The target is a guanylate cyclase from the Terrabacteria group, or possibly one domain of it.

Target sequence: MAKEVMDRKASDNEYLHKDFHFSMNVGLEFVRENYGRDGVVEYLKTFSSHYYAPLTQGLKEQGLSVLRDYFQKIYEIEKADCKIEYSEDLMTVAIHECPALKHFKKMKVTPSSLYILTTLTVYETICEGTPFAFECLEYDCATGKSVLKFFRRDLL

Starting minibinder: GISPEEFLEILLKILKENADNTGDDIKEKIIKEIDELYEEAVSNTDDEEDRKIFKIIYDIFKIPVKVFF

Predicted structure:
């Protein structure tokens, strides 16, 4: 159980992103337990600003294609399904099942009750300071089945 | 050298033991300790995948120290 949670013998990217998911869940729970929901929001904003700064910069410089390429790459690595409807002003991503939540279920790890914020707060923060905004249209907390919308602010 | 599992457990323990510590230089002290553990962990392994996992854990756990301590 413990070794499967921290899969160290990954010969492919699947093992590395599983370690990210587990490490994030552990860090998130530490923050939730000590600093509450507001703490988790602050932590994830800081994390996203630091860790995903290249995506934010790409949104400013190139637009939504940066996010399209990111989702395609990540879901290929996760060997998971998402459907992308893309244009330069609007993109929707339909996610059948969150790869992290799927992995937690398989390994019988309880995700943080605030794990949804790793989607909501993170993508909101990636979009801050760019022409684009984020909205979560659907999210099933049990599976992470979701529909994410990214859109140019001035067209609404 | 230590495993990624051991590294995660040590970092979490450090954060938990210091979560209510309000000393004037606690942030700098903890960051220094985490940085030294990280450098030691990556220096003492010849497993390239473990180094990548150490980096992920380090990034995830350093931010709560920067934000809250």

All structures and outcomes described here are computational predictions, untested by experiment.

The first candidate, with the binder mutation K13Q, was predicted to bind more loosely than the starting design. Neither side chain at this first-helix position made steady contact with the target. The pose shifted, however: binder D59 met target V5, while binder E5 and L8 left target K3 and M6, respectively. Any effect was presumably indirect, and the starting sequence remained the working design.

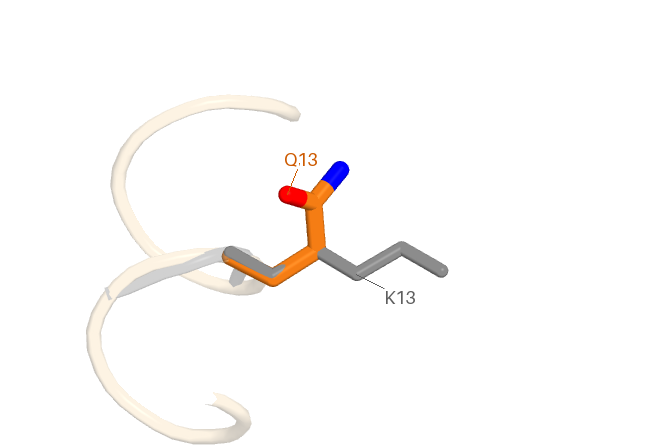
K13Q, with the old binder overlaid on the new pose, the old side chain gray and the new orange; target residues, blue in the close-ups, are too distant to appear here. Here and below, any dashes link polar atoms that lie close in one sampled model; the text follows the consensus of the predictions, so the two can differ.

The I53W and F68Y candidate, modelled with the target, appeared to be a much weaker binder. In the binder's third helix, I53 had rested on target L16 and D19, and F68 on target V31, Y35, G39 and Y43. The candidate could not be placed with confidence, so neither the larger ring nor the added hydroxyl could be singled out.

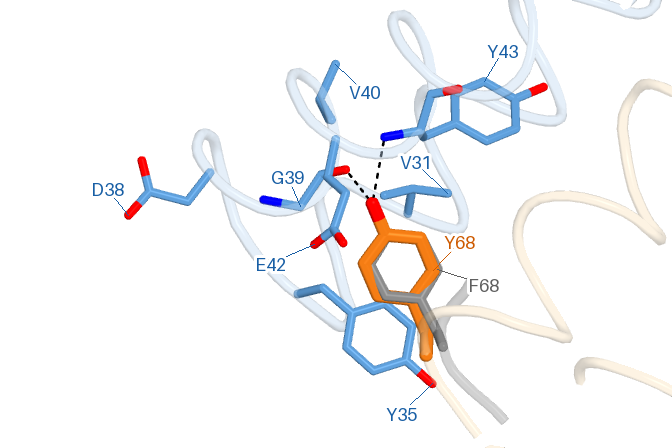
F68Y among target V31, Y35, G39, E42 and Y43.

I53V made for an essentially unchanged binder in the prediction. The shorter valine kept target D19 but no longer reached L16, and binder L8 lost target M6. These contacts seemed dispensable here, but with nothing gained, isoleucine stayed.

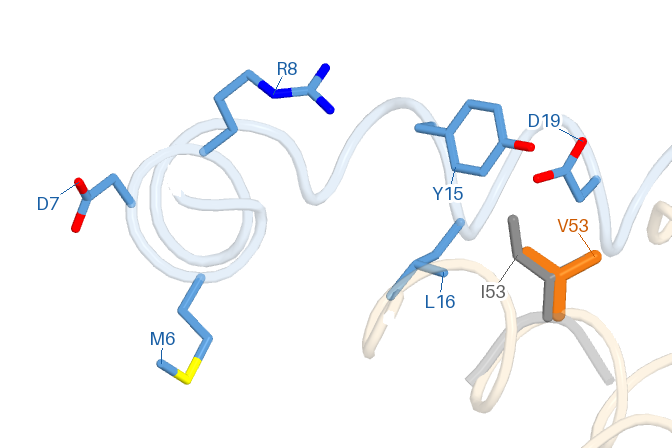
I53V near target L16 and D19.

The L12F candidate was expected to bind far worse. Phenylalanine lay against target V26 and F30, as leucine had, but along the same helix binder E5 and L8 lost target K3 and M6. The bulkier ring may have kept the first helix from seating properly, despite suiting a hydrophobic patch.

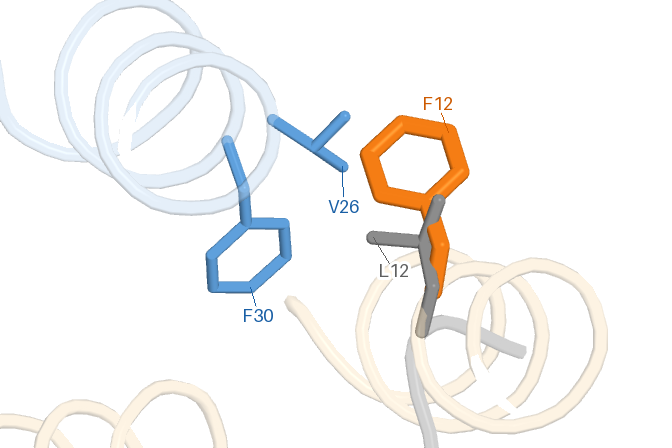
L12F beside target V26 and F30.

As for L15V with E49I, the binder ended up with far worse computed binding. Valine still touched target F30, although binder L12 no longer did. In the third helix, position 49 exchanged target A10 for R8, setting a hydrocarbon against a charged residue. Either mutation could have been responsible.

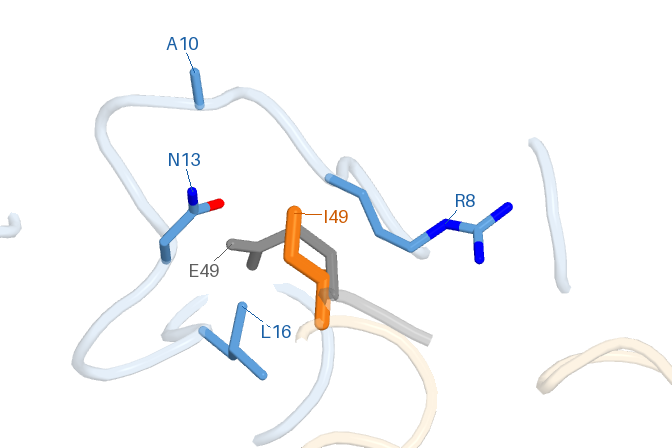
E49I near target R8, A10, N13 and L16.

With K16E and F68N, the binder was predicted to hold the target far more loosely. Binder K16 had leaned on target F30, probably through its long aliphatic stem, whereas glutamate only grazed it. Asparagine likewise scarcely reached the target V31, Y35, G39 and Y43 that F68 had covered. Binder F69 picked up target Y35, but binder E5 and L8 lost target K3 and M6. Both mutations removed nonpolar surface, a plausible cost that could not be divided between them.

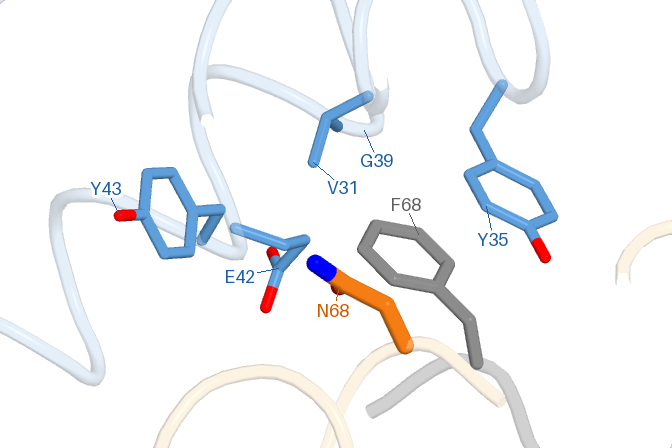
F68N among target V31, Y35, G39 and Y43.

In its modelled complex, the E5R and I56M candidate looked like a weaker binder. Binder E5 had hydrogen-bonded to the backbone of target K3 and packed against K3 and M6; arginine gave these up for target F22. Methionine at 56 kept target F20 and added D19, while binder L8 lost target M6. Reversing a charge beside a lysine may have hurt, but it was not tested alone.

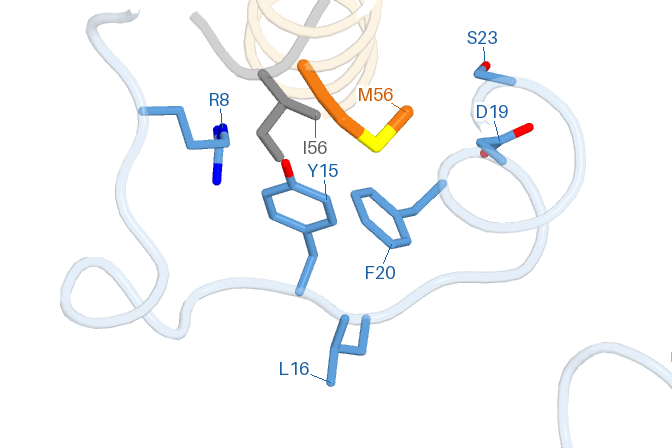
I56M near target L16, D19 and F20.

Together, P4A and E49D made for a better predicted binder. Near the start of the first helix, proline had packed on target R8, whereas alanine just brushed M6. Aspartate at 49 kept the charge of glutamate and its contact with target A10. The contacts did not explain the gain or assign it to either mutation. Both were carried forward as the new working design.

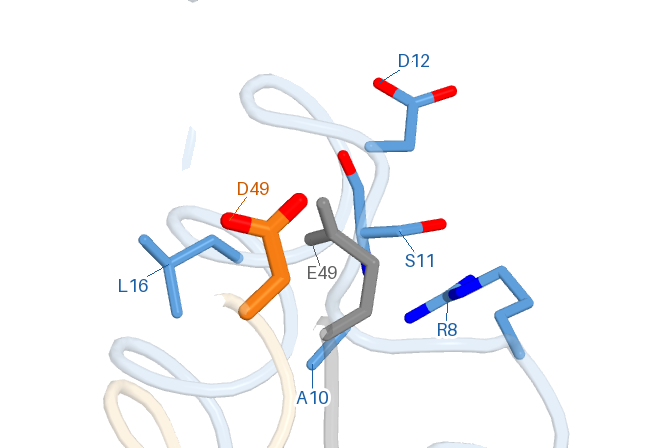
E49D near target R8, A10, S11 and D12.

The E9K candidate was expected to bind far worse than this working design. Binder E9 had only skimmed target A2, and lysine found no steady partner. So small a contact change hardly accounted for the result, though a positive charge near target K3 may have been unfavorable.

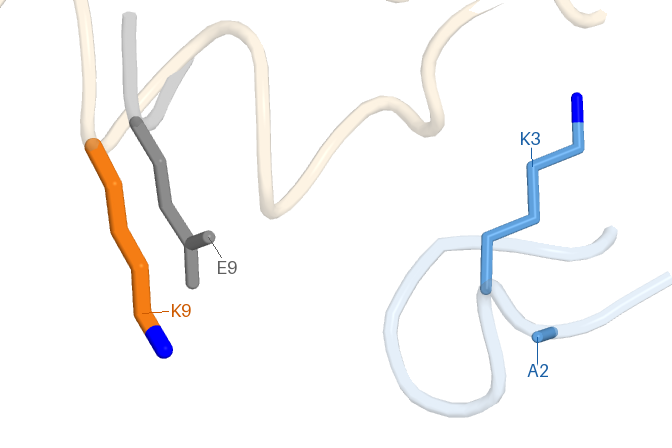
E9K near target A2 and K3.

As for D47H with F61Y, computed binding came out far worse. Loop position 47 had no lasting target contact in either form. Tyrosine at 61 kept the packing of phenylalanine on target V26 and G27, added S23, and hydrogen-bonded to the backbone of S23 and G27. Meanwhile, binder L8 lost target S23, and binder L12 and A19 lost target F30. Accommodating the hydroxyl may have displaced the first helix, although D47H could not be excluded.

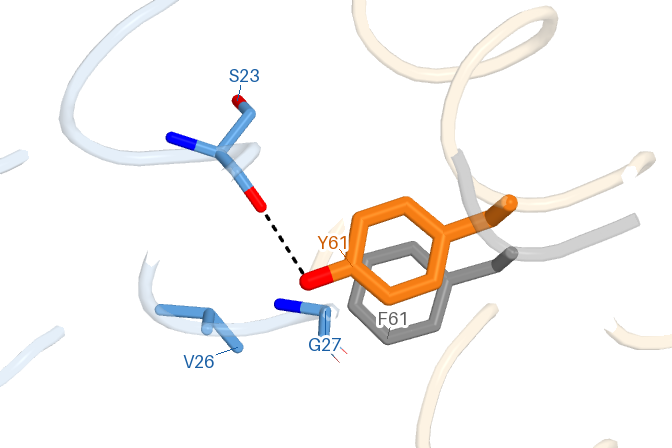
F61Y against target S23, V26 and G27.

With A4N, the binder was predicted to bind much like the working design. Asparagine, like alanine, made only glancing contact with target M6, suggesting a tolerant position at the edge of the interface. Alanine was retained.

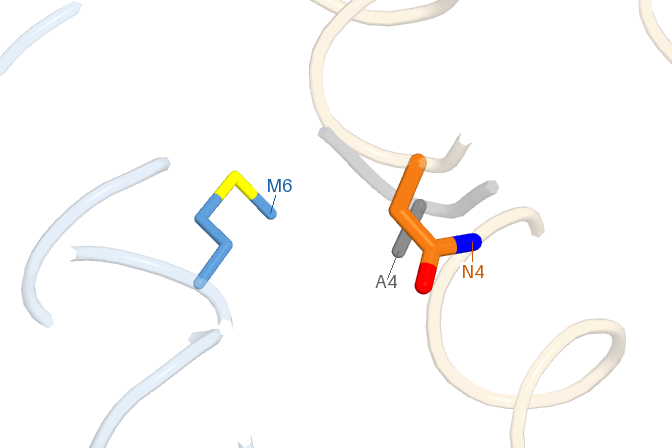
A4N beside target M6.

The L15I candidate, modelled with the target, appeared to be a much weaker binder. Isoleucine still met target F30, and binder I60 gained target F47, but binder L12 and A19 lost F30 and binder L8 lost target S23. Like the valine tried earlier, isoleucine branches close to the backbone, and in both cases binder L12 came away from F30. The shape of leucine therefore seemed to help its neighbors pack.

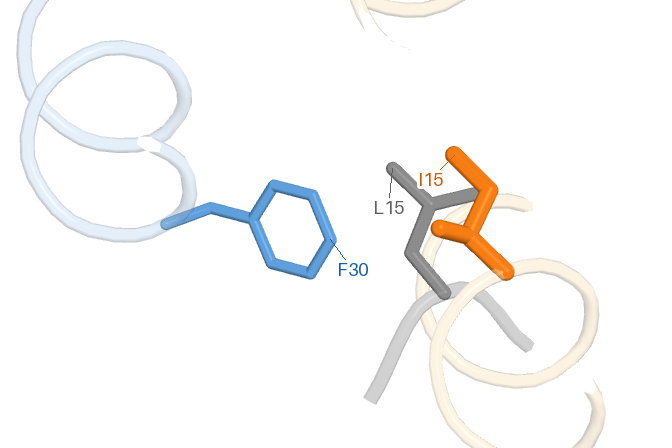
L15I beside target F30.

I57Q made for a worse binder in the prediction. In the working design, this third-helix isoleucine lay only lightly against target M6 and S23. Glutamine formed a hydrogen bond to S23, which perhaps did not repay the cost of partly burying a polar amide.

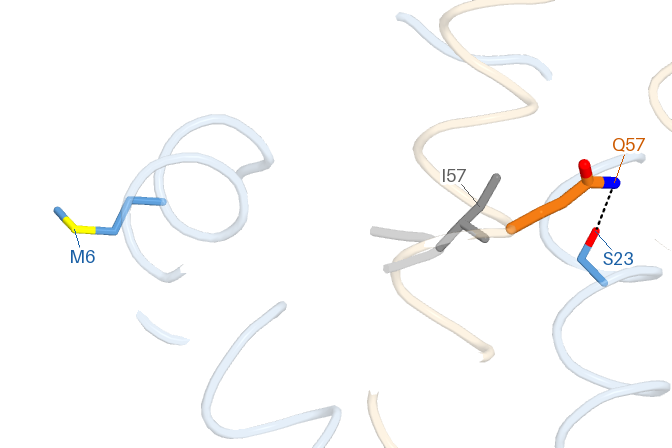
I57Q near target M6 and S23.

The I63T candidate was expected to bind better. Threonine packed against target Y43, T46 and F47, just as isoleucine had, and binder I60 now reached F47 too. The smaller side chain may have let the third helix settle closer, though the same added contact had not rescued L15I. The working design now carried P4A, E49D and I63T.

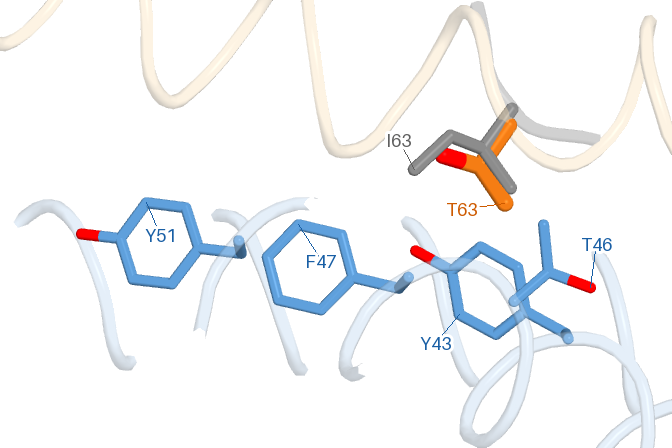
I63T against target Y43, T46, F47 and Y51.

As for I57M, predicted binding stayed about the same. Methionine packed on target M6, which isoleucine had only grazed. Set beside the glutamine result, this suggested that nonpolar character mattered more here than exact shape. The mutation was not kept.

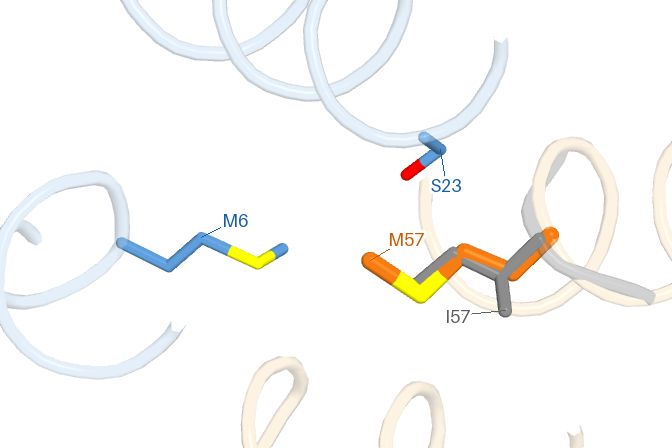
I57M near target M6 and S23.

With L12K and F68H, the binder was predicted to bind far more loosely. Lysine kept target V26 but lost F30. Histidine gave up target V31 and Y43, kept Y35 and G39, and added E42 and a hydrogen bond to the backbone of G39. Both mutations put polar groups on largely hydrophobic sites, and either or both may have caused the decline.

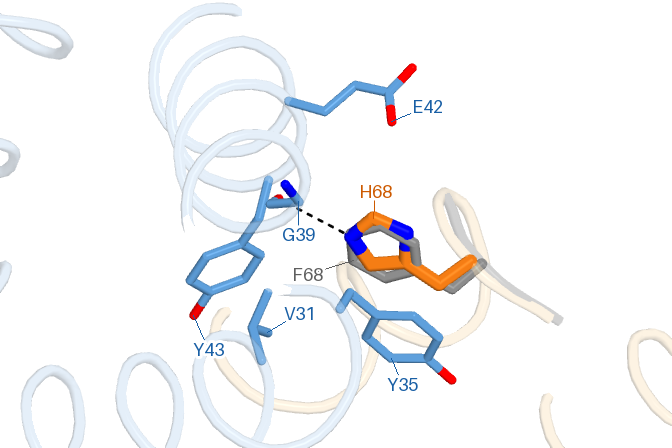
F68H among target V31, Y35, G39, E42 and Y43.

The best design overall carried P4A, E49D and I63T. It was predicted to bind better than the start, and its interface was modelled with confidence.

Final sequence: GISAEEFLEILLKILKENADNTGDDIKEKIIKEIDELYEEAVSNTDDEDDRKIFKIIYDIFKTPVKVFF

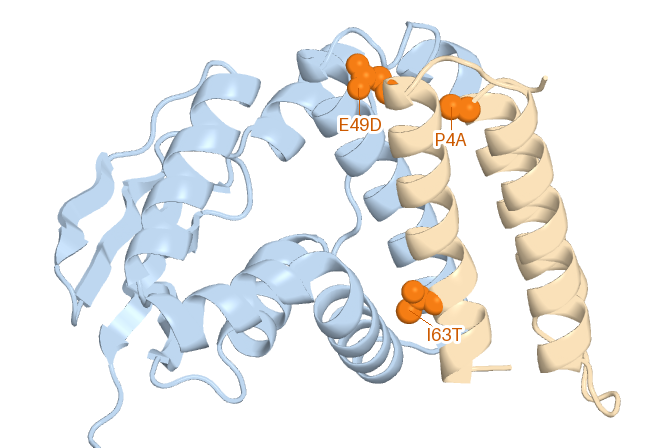
The final complex, with the target pale blue, the binder pale orange and the side chains that differ from the start as orange spheres.

For this target, the predictions favor a largely hydrophobic face built from the binder's first and third helices. Along the first, binder L8 lies on target M6, F22 and S23, while binder L12, L15, K16 and the following loop's A19 gather around target F30. Leucine is preferred at 12 and 15, where phenylalanine and isoleucine, respectively, each fared far worse alone. Along the third helix, binder I56 and I60 cover target F20, with I60 also reaching S23, M24 and F47. Binder F61 lies over target V26 and G27, and binder P64, V67 and F68 cover the region around target V31, Y43 and T46. Phenylalanine is the safer choice at 61 and 68, although its replacements were only tested alongside other mutations.

The models also favor threonine over isoleucine at binder position 63, a nonpolar side chain at 57, and A4 paired with D49. They tolerate valine at 53 and asparagine at 4, and they prefer keeping E9 and K13 despite little or no direct contact. They argue against loosening the packing around target F30 and against trading nonpolar contact for hydrogen bonds, since every candidate that gained such a bond was predicted to bind worse.